How can a nanobody grip a largely helical surface where nonpolar patches sit beside acidic side chains and histidines? That is the problem posed by this site on a STAS domain-containing protein from Streptomyces. Every structure and outcome here comes from computer prediction, and none from a laboratory measurement.

The target sequence: MAIRSTPSESPALLLLALDGELDVLNVGKLSDTVVDALEAGRRHLLVDLTGVTWCDVGSLYTLLGMRHAAIHAGGSLSLTAASDCVHEALDRVRLRGLLPFVERRGRPGDAR

The starting nanobody: EVQLVESGGGLVQAGGSLRLSCVASGIIFDSAFLAWYRQPPGNERDWVATIFRHRTFYADSVKGRFTVSRDNAKNTLYLQMNSLEPEDTATYYCWDSRYGIWGQGTLVTVSS

The predicted pose of the binder on its target:
Amino acid sequence: MAIRSTPSESPALLLLALDGELDVLNVGKLSDTVVDALEAGRRHLLVDLTGVTWCDVGSLYTLLGMRHAAIHAGGSLSLTAASDCVHEALDRVRLRGLLPFVERRGRPGDAR
Amino acid sequence: EVQLVESGGGLVQAGGSLRLSCVASGIIFDSAFLAWYRQPPGNERDWVATIFRHRTFYADSVKGRFTVSRDNAKNTLYLQMNSLEPEDTATYYCWDSRYGIWGQGTLVTVSS
Repeated sequence: MAIRSTPSESPALLLLALDGELDVLNVGKLSDTVVDALEAGRRHLLVDLTGVTWCDVGSLYTLLGMRHAAIHAGGSLSLTAASDCVHEALDRVRLRGLLPFVERRGRPGDAR
Repeated sequence: EVQLVESGGGLVQAGGSLRLSCVASGIIFDSAFLAWYRQPPGNERDWVATIFRHRTFYADSVKGRFTVSRDNAKNTLYLQMNSLEPEDTATYYCWDSRYGIWGQGTLVTVSS
């Protein structure tokens, strides 16, 4: 699993894109990235999961944990888009309402 | 199956201290977000503190008075509460992101 981060002009906003498999063995890297960003003053995190080729349930719950950390820091964490396997998994475990997608799809490198 | 069991609540005078414990049954989890929440009588559940690895986050109302910690060898999450105030009266719950679960709660009553 690879993580690409794209800072924006807003110092509080960070875009993250994932490629590869997302599972309980590798989700900690994403958690570290998110917590590092929150400690550095980023507050609003957008996560692009279109490159995720496979995911398990535990990694999705851990993503929910990241969202709670962002909210408690006074910010947010939302999904911009996701692959079919992520959508299927979110529906299967009924997490879709708890991990919101942004209203407008961001263009690559543009959170607006 | 994973369960969370809180303990350590009780009646304490204002200015006193309590240490809450939350024991997880199951395998040690080093990539989970673990948190304490509290629900004052007649109110909604409020976030208190979060720990991820060695990184800790606190609600403004408890900063400097409460300390969250973990002992992975014992699968235990702790909340050390010092300088307790009557406003800290609540049922305290632990939360584990790995499984998306809550504990049963432990009641803390702070008298003047």

Numbering runs sequentially along each chain, without an antibody scheme, and residues are the binder's unless marked as the target's. Each variant is compared with the parent sequence, the best design so far.

What happens with T50D/F52S/F57K in CDR2? The combination is predicted to be strongly deleterious, leaving no reliable binding pose. In the parent, F52 lies against target S31, D32 and V35, F57 covers target V35 and E39, and T50 grazes target H72. Losing both rings probably strips the cover from that valine.

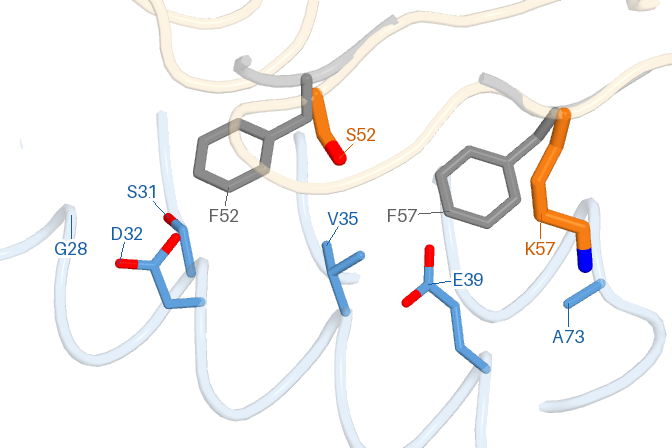
F52S and F57K, overlaid on the parent's pose near target S31, D32, V35 and E39, with old side chains gray, new ones orange and target residues blue. Only one of the repeated predictions is pictured each time, with dashes for its possible hydrogen bonds; the description keeps to bonds found in a majority of the models.

How does F33K/R55K/S97R fare? It is predicted to be strongly deleterious, and the complex becomes uncertain. F33 in CDR1 nestles among target S31, V35, T62, G65 and M66, a plausibly costly place to bury a charge. R55K also shortens the side chain that pairs with target D36 and E39.

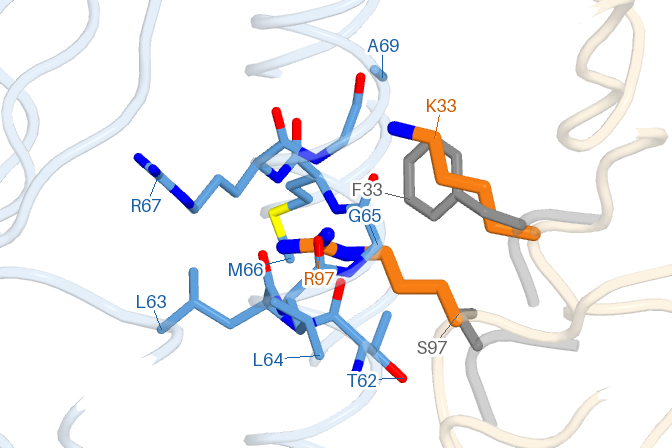
F33K and S97R, overlaid on the parent's pose near target T62, G65 and M66.

And F57K/S97N/Y99F? These replacements are predicted to be highly deleterious, with no dependable pose. S97 and Y99 in CDR3 only brush the target, so suspicion falls on exchanging the F57 ring beside target V35 for lysine.

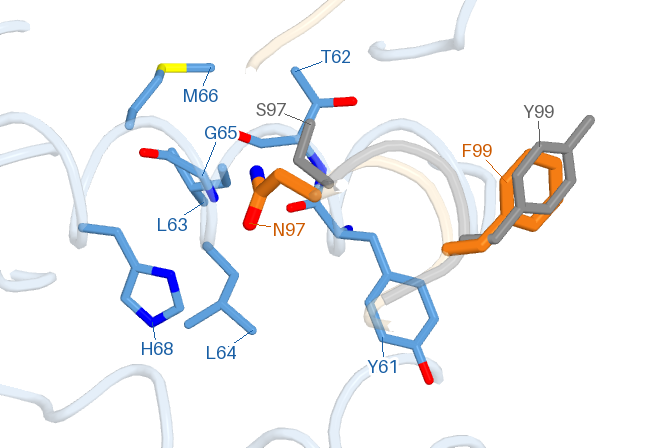
S97N and Y99F, overlaid on the parent's pose near target Y61, T62 and G65.

What does F33H/F52Q/G100Y do? It is predicted to be severely deleterious, and the binder cannot be placed reliably. Two phenylalanines touching target V35 become more polar, which may weaken packing, while G100 gains bulk near target Y61.

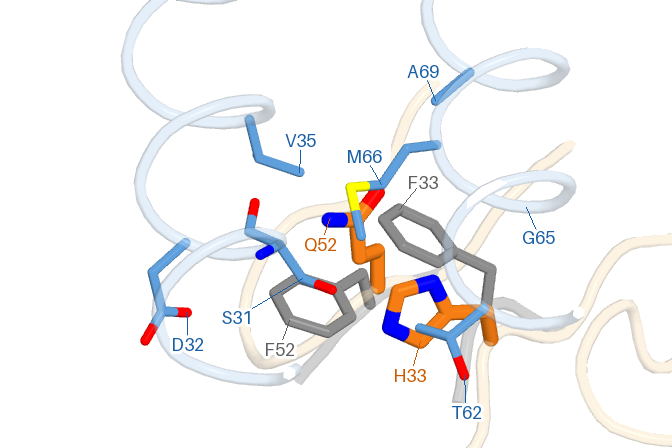
F33H and F52Q, overlaid on the parent's pose near target S31, V35 and M66.

What comes of F52R/R55L/R98V? The variant is predicted to be strongly deleterious, with no settled pose. Leucine cannot reproduce the R55 salt bridges to target D36 and E39, and an arginine near target D32 may be poor compensation for the F52 ring.

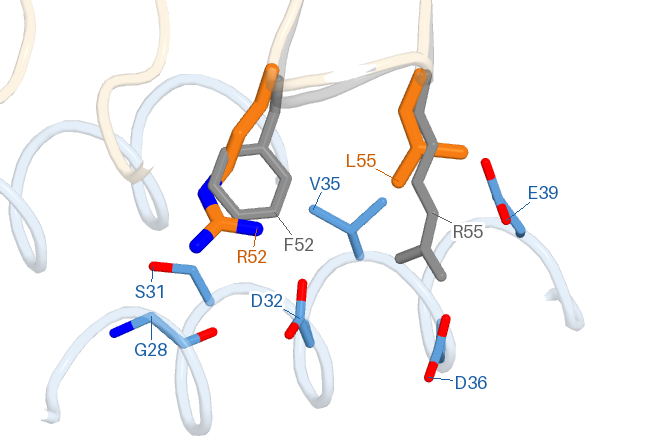
F52R and R55L, overlaid on the parent's pose near target D32, V35, D36 and E39.

How about S31N/F52Y/R98Y? This set is predicted to be beneficial and becomes the parent sequence. Y52 keeps the phenylalanine's packing and adds hydrogen bonds to target D32 and the backbone of target G28. N31 bonds to the backbone of target V24 and Y98 leans against that valine, where their predecessors made only glancing contact. Any of these gains could contribute.

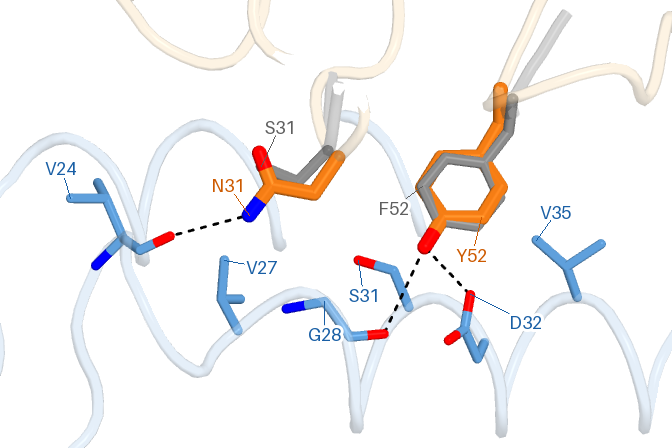
F52Y and S31N beside target V24, G28 and D32.

What follows from F33L/R53K/S97I? The trio is predicted to be strongly deleterious, giving no trustworthy pose. Leucine is nonpolar but may fill the F33 site less fully, and lysine may not match the R53 salt bridge to target D32.

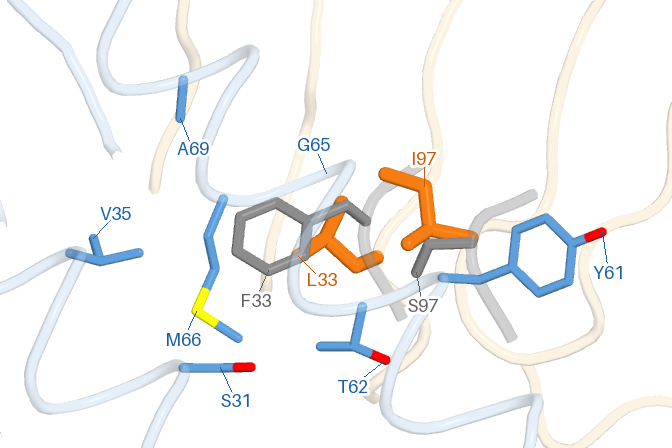
F33L and S97I near target V35, Y61, T62 and M66.

What is the effect of Y52L/Y98L/G100L? It is predicted to be heavily deleterious, and the pose is left in doubt. Leucine cannot make the Y52 side-chain hydrogen bonds to target G28 and D32, and it also displaces the Y98 ring from target V24.

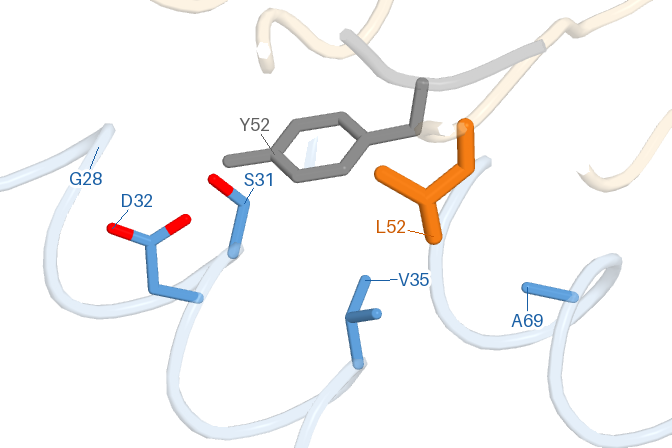
Y52L near target G28, S31, D32 and V35.

Where does N31T/F33T/F57L lead? This variant is predicted to be strongly deleterious, with no convincing complex. F57 only skims target V35 in this parent, so likelier causes are shrinking F33 and disturbing the N31 bond to target V24.

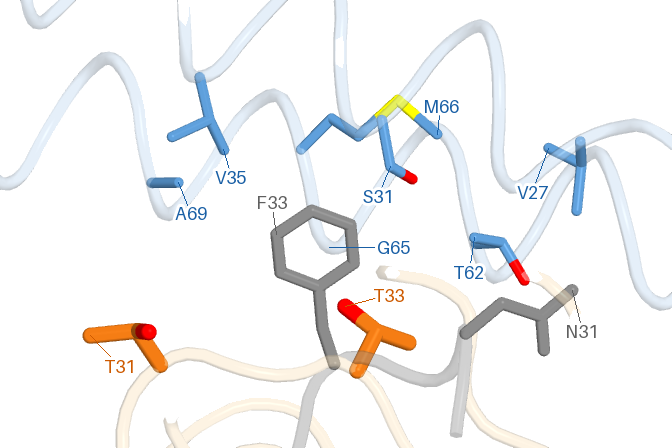
F33T and N31T near target V27, S31, V35 and M66.

What about S97P/Y98W/Y99R in CDR3? The change is predicted to be neutral and is not carried forward. P97 meets target L64 and G65, W98 keeps target V24 and reaches target G58, and framework Y37 gains a hydrogen bond to target H72. R99 loses the tyrosine's faint contact with target Y61. The added contacts bring no clear net gain.

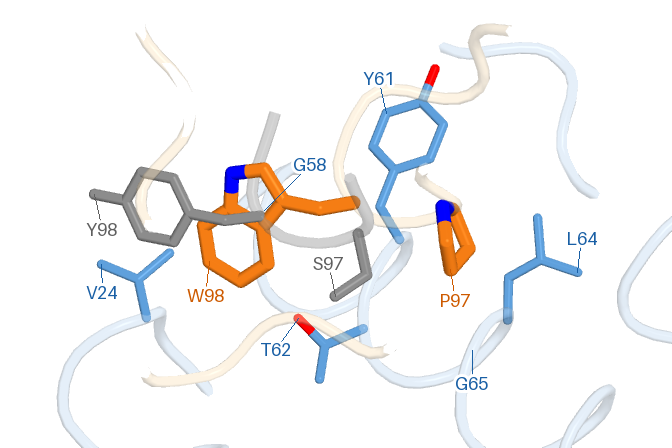
Y98W and S97P beside target V24, G58, L64 and G65.

How does F33I/Y52F/S97K compare? It is predicted to be strongly deleterious, without a credible pose. Y52F gives up hydrogen bonds, but the starting design accommodates phenylalanine there. The branched I33, or K97 close to target Y61 and T62, therefore seems more suspect.

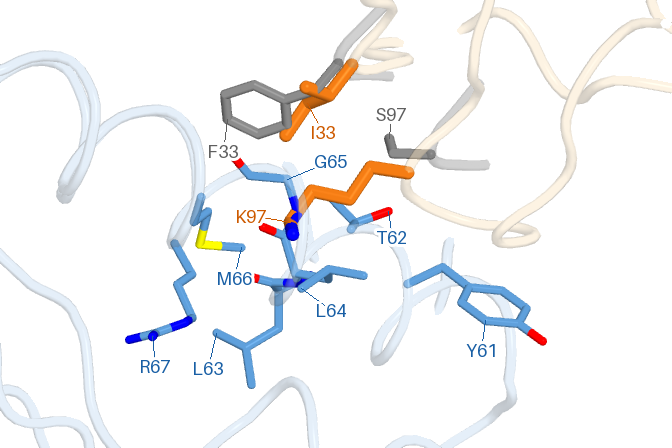
F33I and S97K, overlaid on the parent's pose near target Y61, T62, G65 and M66.

What results from Y52K/S97G/Y99G? These replacements are predicted to be severely deleterious, and no firm pose emerges. Lysine could pair with target D32 but offers no ring for target V35, and the glycines may loosen CDR3.

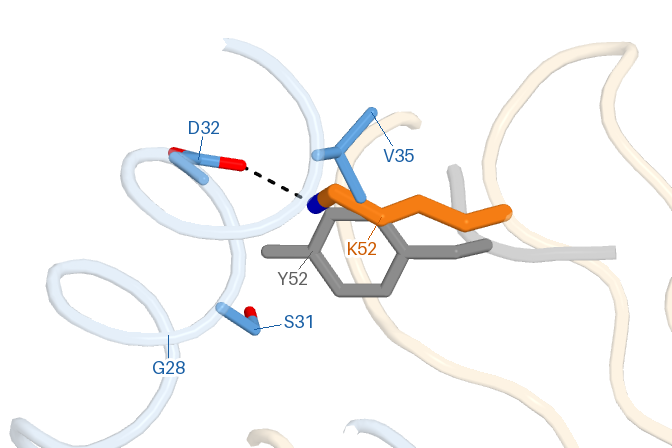
Y52K near target G28, D32 and V35.

And I28L/A32S/Y98R? The combination is predicted to be strongly beneficial and becomes the parent sequence. Positions 28 and 32 in CDR1 make no steady target contact before or after, and R98 touches target V24 as the tyrosine did. Framework Y37 and W47 now press against target H68, with W47 hydrogen bonding to it and leaving target H72. The N31 and Y52 bonds to the target backbone disappear. The binder may have reseated, but the contacts do not reveal which replacement is responsible.

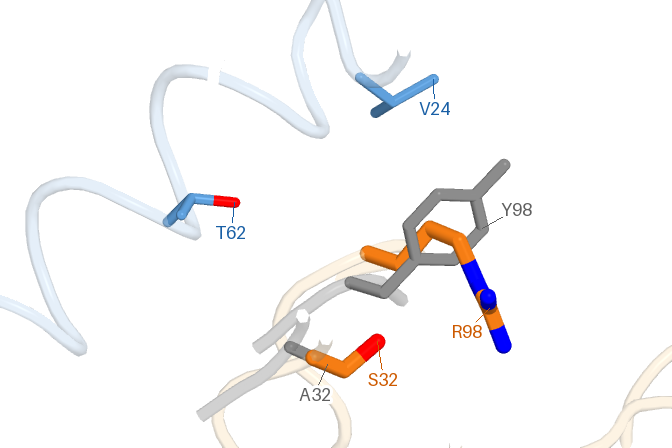
Y98R and A32S, with target V24 and T62.

What happens with F29K/R98Y/Y99N? It is predicted to be beneficial, and all three replacements pass into the parent sequence. Y98 takes over the contact with target V24, and N31 regains its bond to that residue's backbone, which may help. Position 29 stays clear of the target, and N99 gives up a slight touch on target Y61.

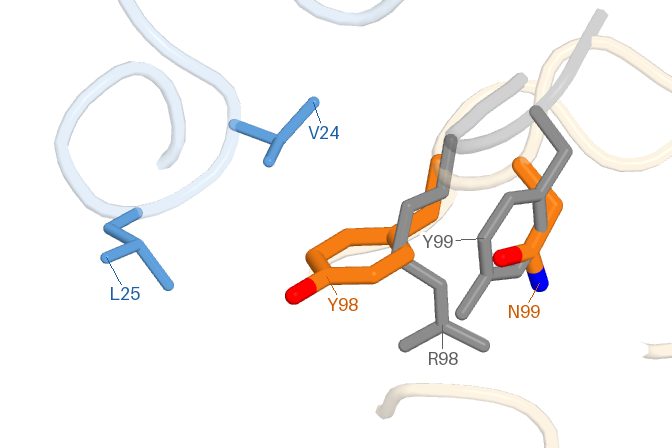
R98Y and Y99N, with target V24 and L25.

How does F33M/A35M/Y52H fare? It is predicted to be strongly deleterious, although a pose survives. M33 keeps target T62, G65 and M66 but loses target S31 and V35. H52 still bonds to target D32, and M35 reaches target G65 where alanine grazed target H68. New contacts around CDR3 apparently cannot offset this reduced coverage and the loss of Y37 packing and W47 bonding at target H68, along with the N31 bond.

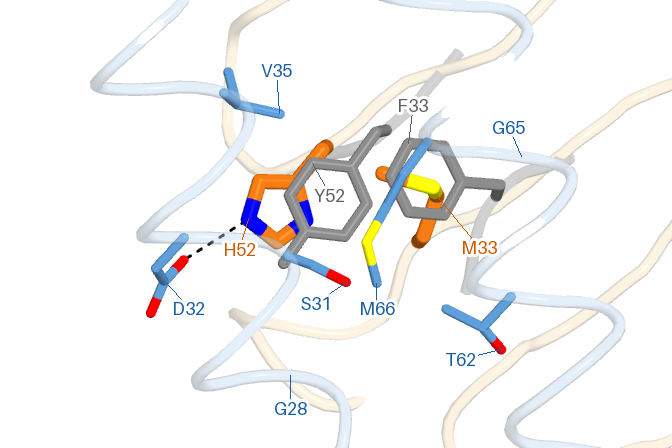
F33M and Y52H beside target S31, D32, V35 and M66.

What does R55H/F57W/Y58K do? The variant is predicted to be highly deleterious. H55 offers a hydrogen bond to target E39 in place of salt bridges to target D36 and E39. W57 keeps target V35 and A69 but loses target H72, as does position 58, whose backbone had bonded to it. Y37 and T50 also lose interactions with target H68, so both the charge pairing and the hold on the histidines appear weaker.

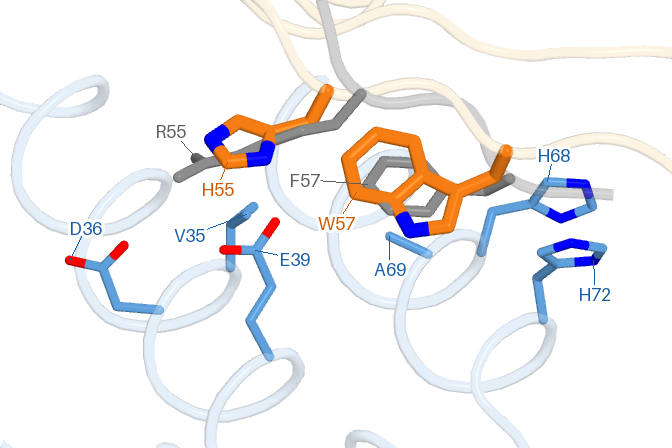
R55H and F57W beside target V35, D36, E39 and H72.

What comes of T50H/F57E/S97I? This set is predicted to be strongly deleterious, with no reliable pose. In this parent, T50 hydrogen bonds to target H68, F57 spans target V35, A69 and H72, and S97 rests against target Y61. Histidine may crowd the first site, and glutamate brings negative charge to a largely nonpolar patch near target E39.

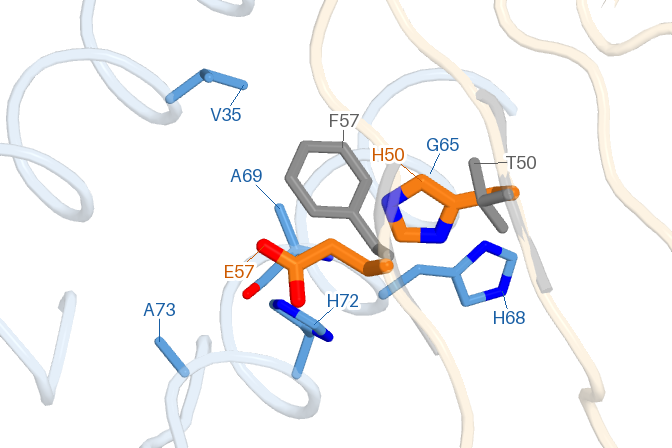
F57E and T50H, overlaid on the parent's pose near target V35, H68, A69 and H72.

The best design overall carries I28L/F29K/S31N/A32S/F52Y/R98Y/Y99N and is predicted to be far better than the start, with a confidently modelled interface.

Its sequence: EVQLVESGGGLVQAGGSLRLSCVASGILKDNSFLAWYRQPPGNERDWVATIYRHRTFYADSVKGRFTVSRDNAKNTLYLQMNSLEPEDTATYYCWDSYNGIWGQGTLVTVSS

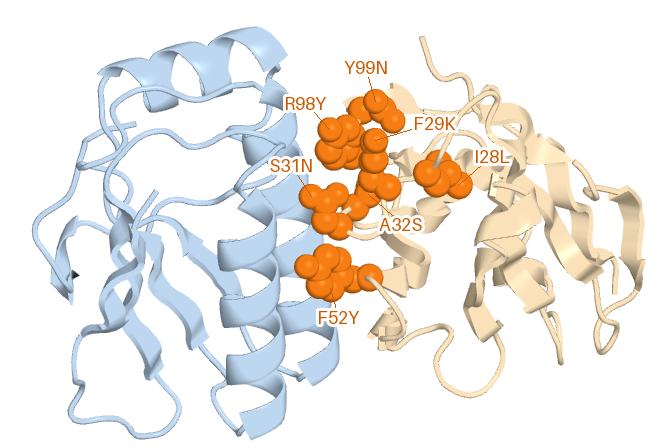
The final complex, with the target pale blue, the binder pale orange and side chains that differ from the start as orange spheres.

So what does this target want from a binder? Every variant changes several positions, so individual preferences are inferences. The predictions favor aromatic cover around target V35: F33 reaching across to target T62, G65 and M66, F57 extending toward target A69 and H72, and tyrosine at 52 adding a hydrogen bond to target D32. They favor arginines at 53 and 55 facing target D32, D36 and E39.

In the best model, Y37, W47 and the small T50 surround target H68 with packing and hydrogen bonds, while Y58 and K63 bond to target H72. W95 lies along target Y61, L64, G65 and H68, and N31 and Y98 hold the loop at target V24. Positions 98 and 99 seem comparatively permissive, and CDR1 residues outside the interface are worth exploring. The predictions argue against replacing F33, removing the ring at 52, putting a charge at 57 or giving up the CDR2 arginines, since every variant that does so is predicted to be strongly deleterious.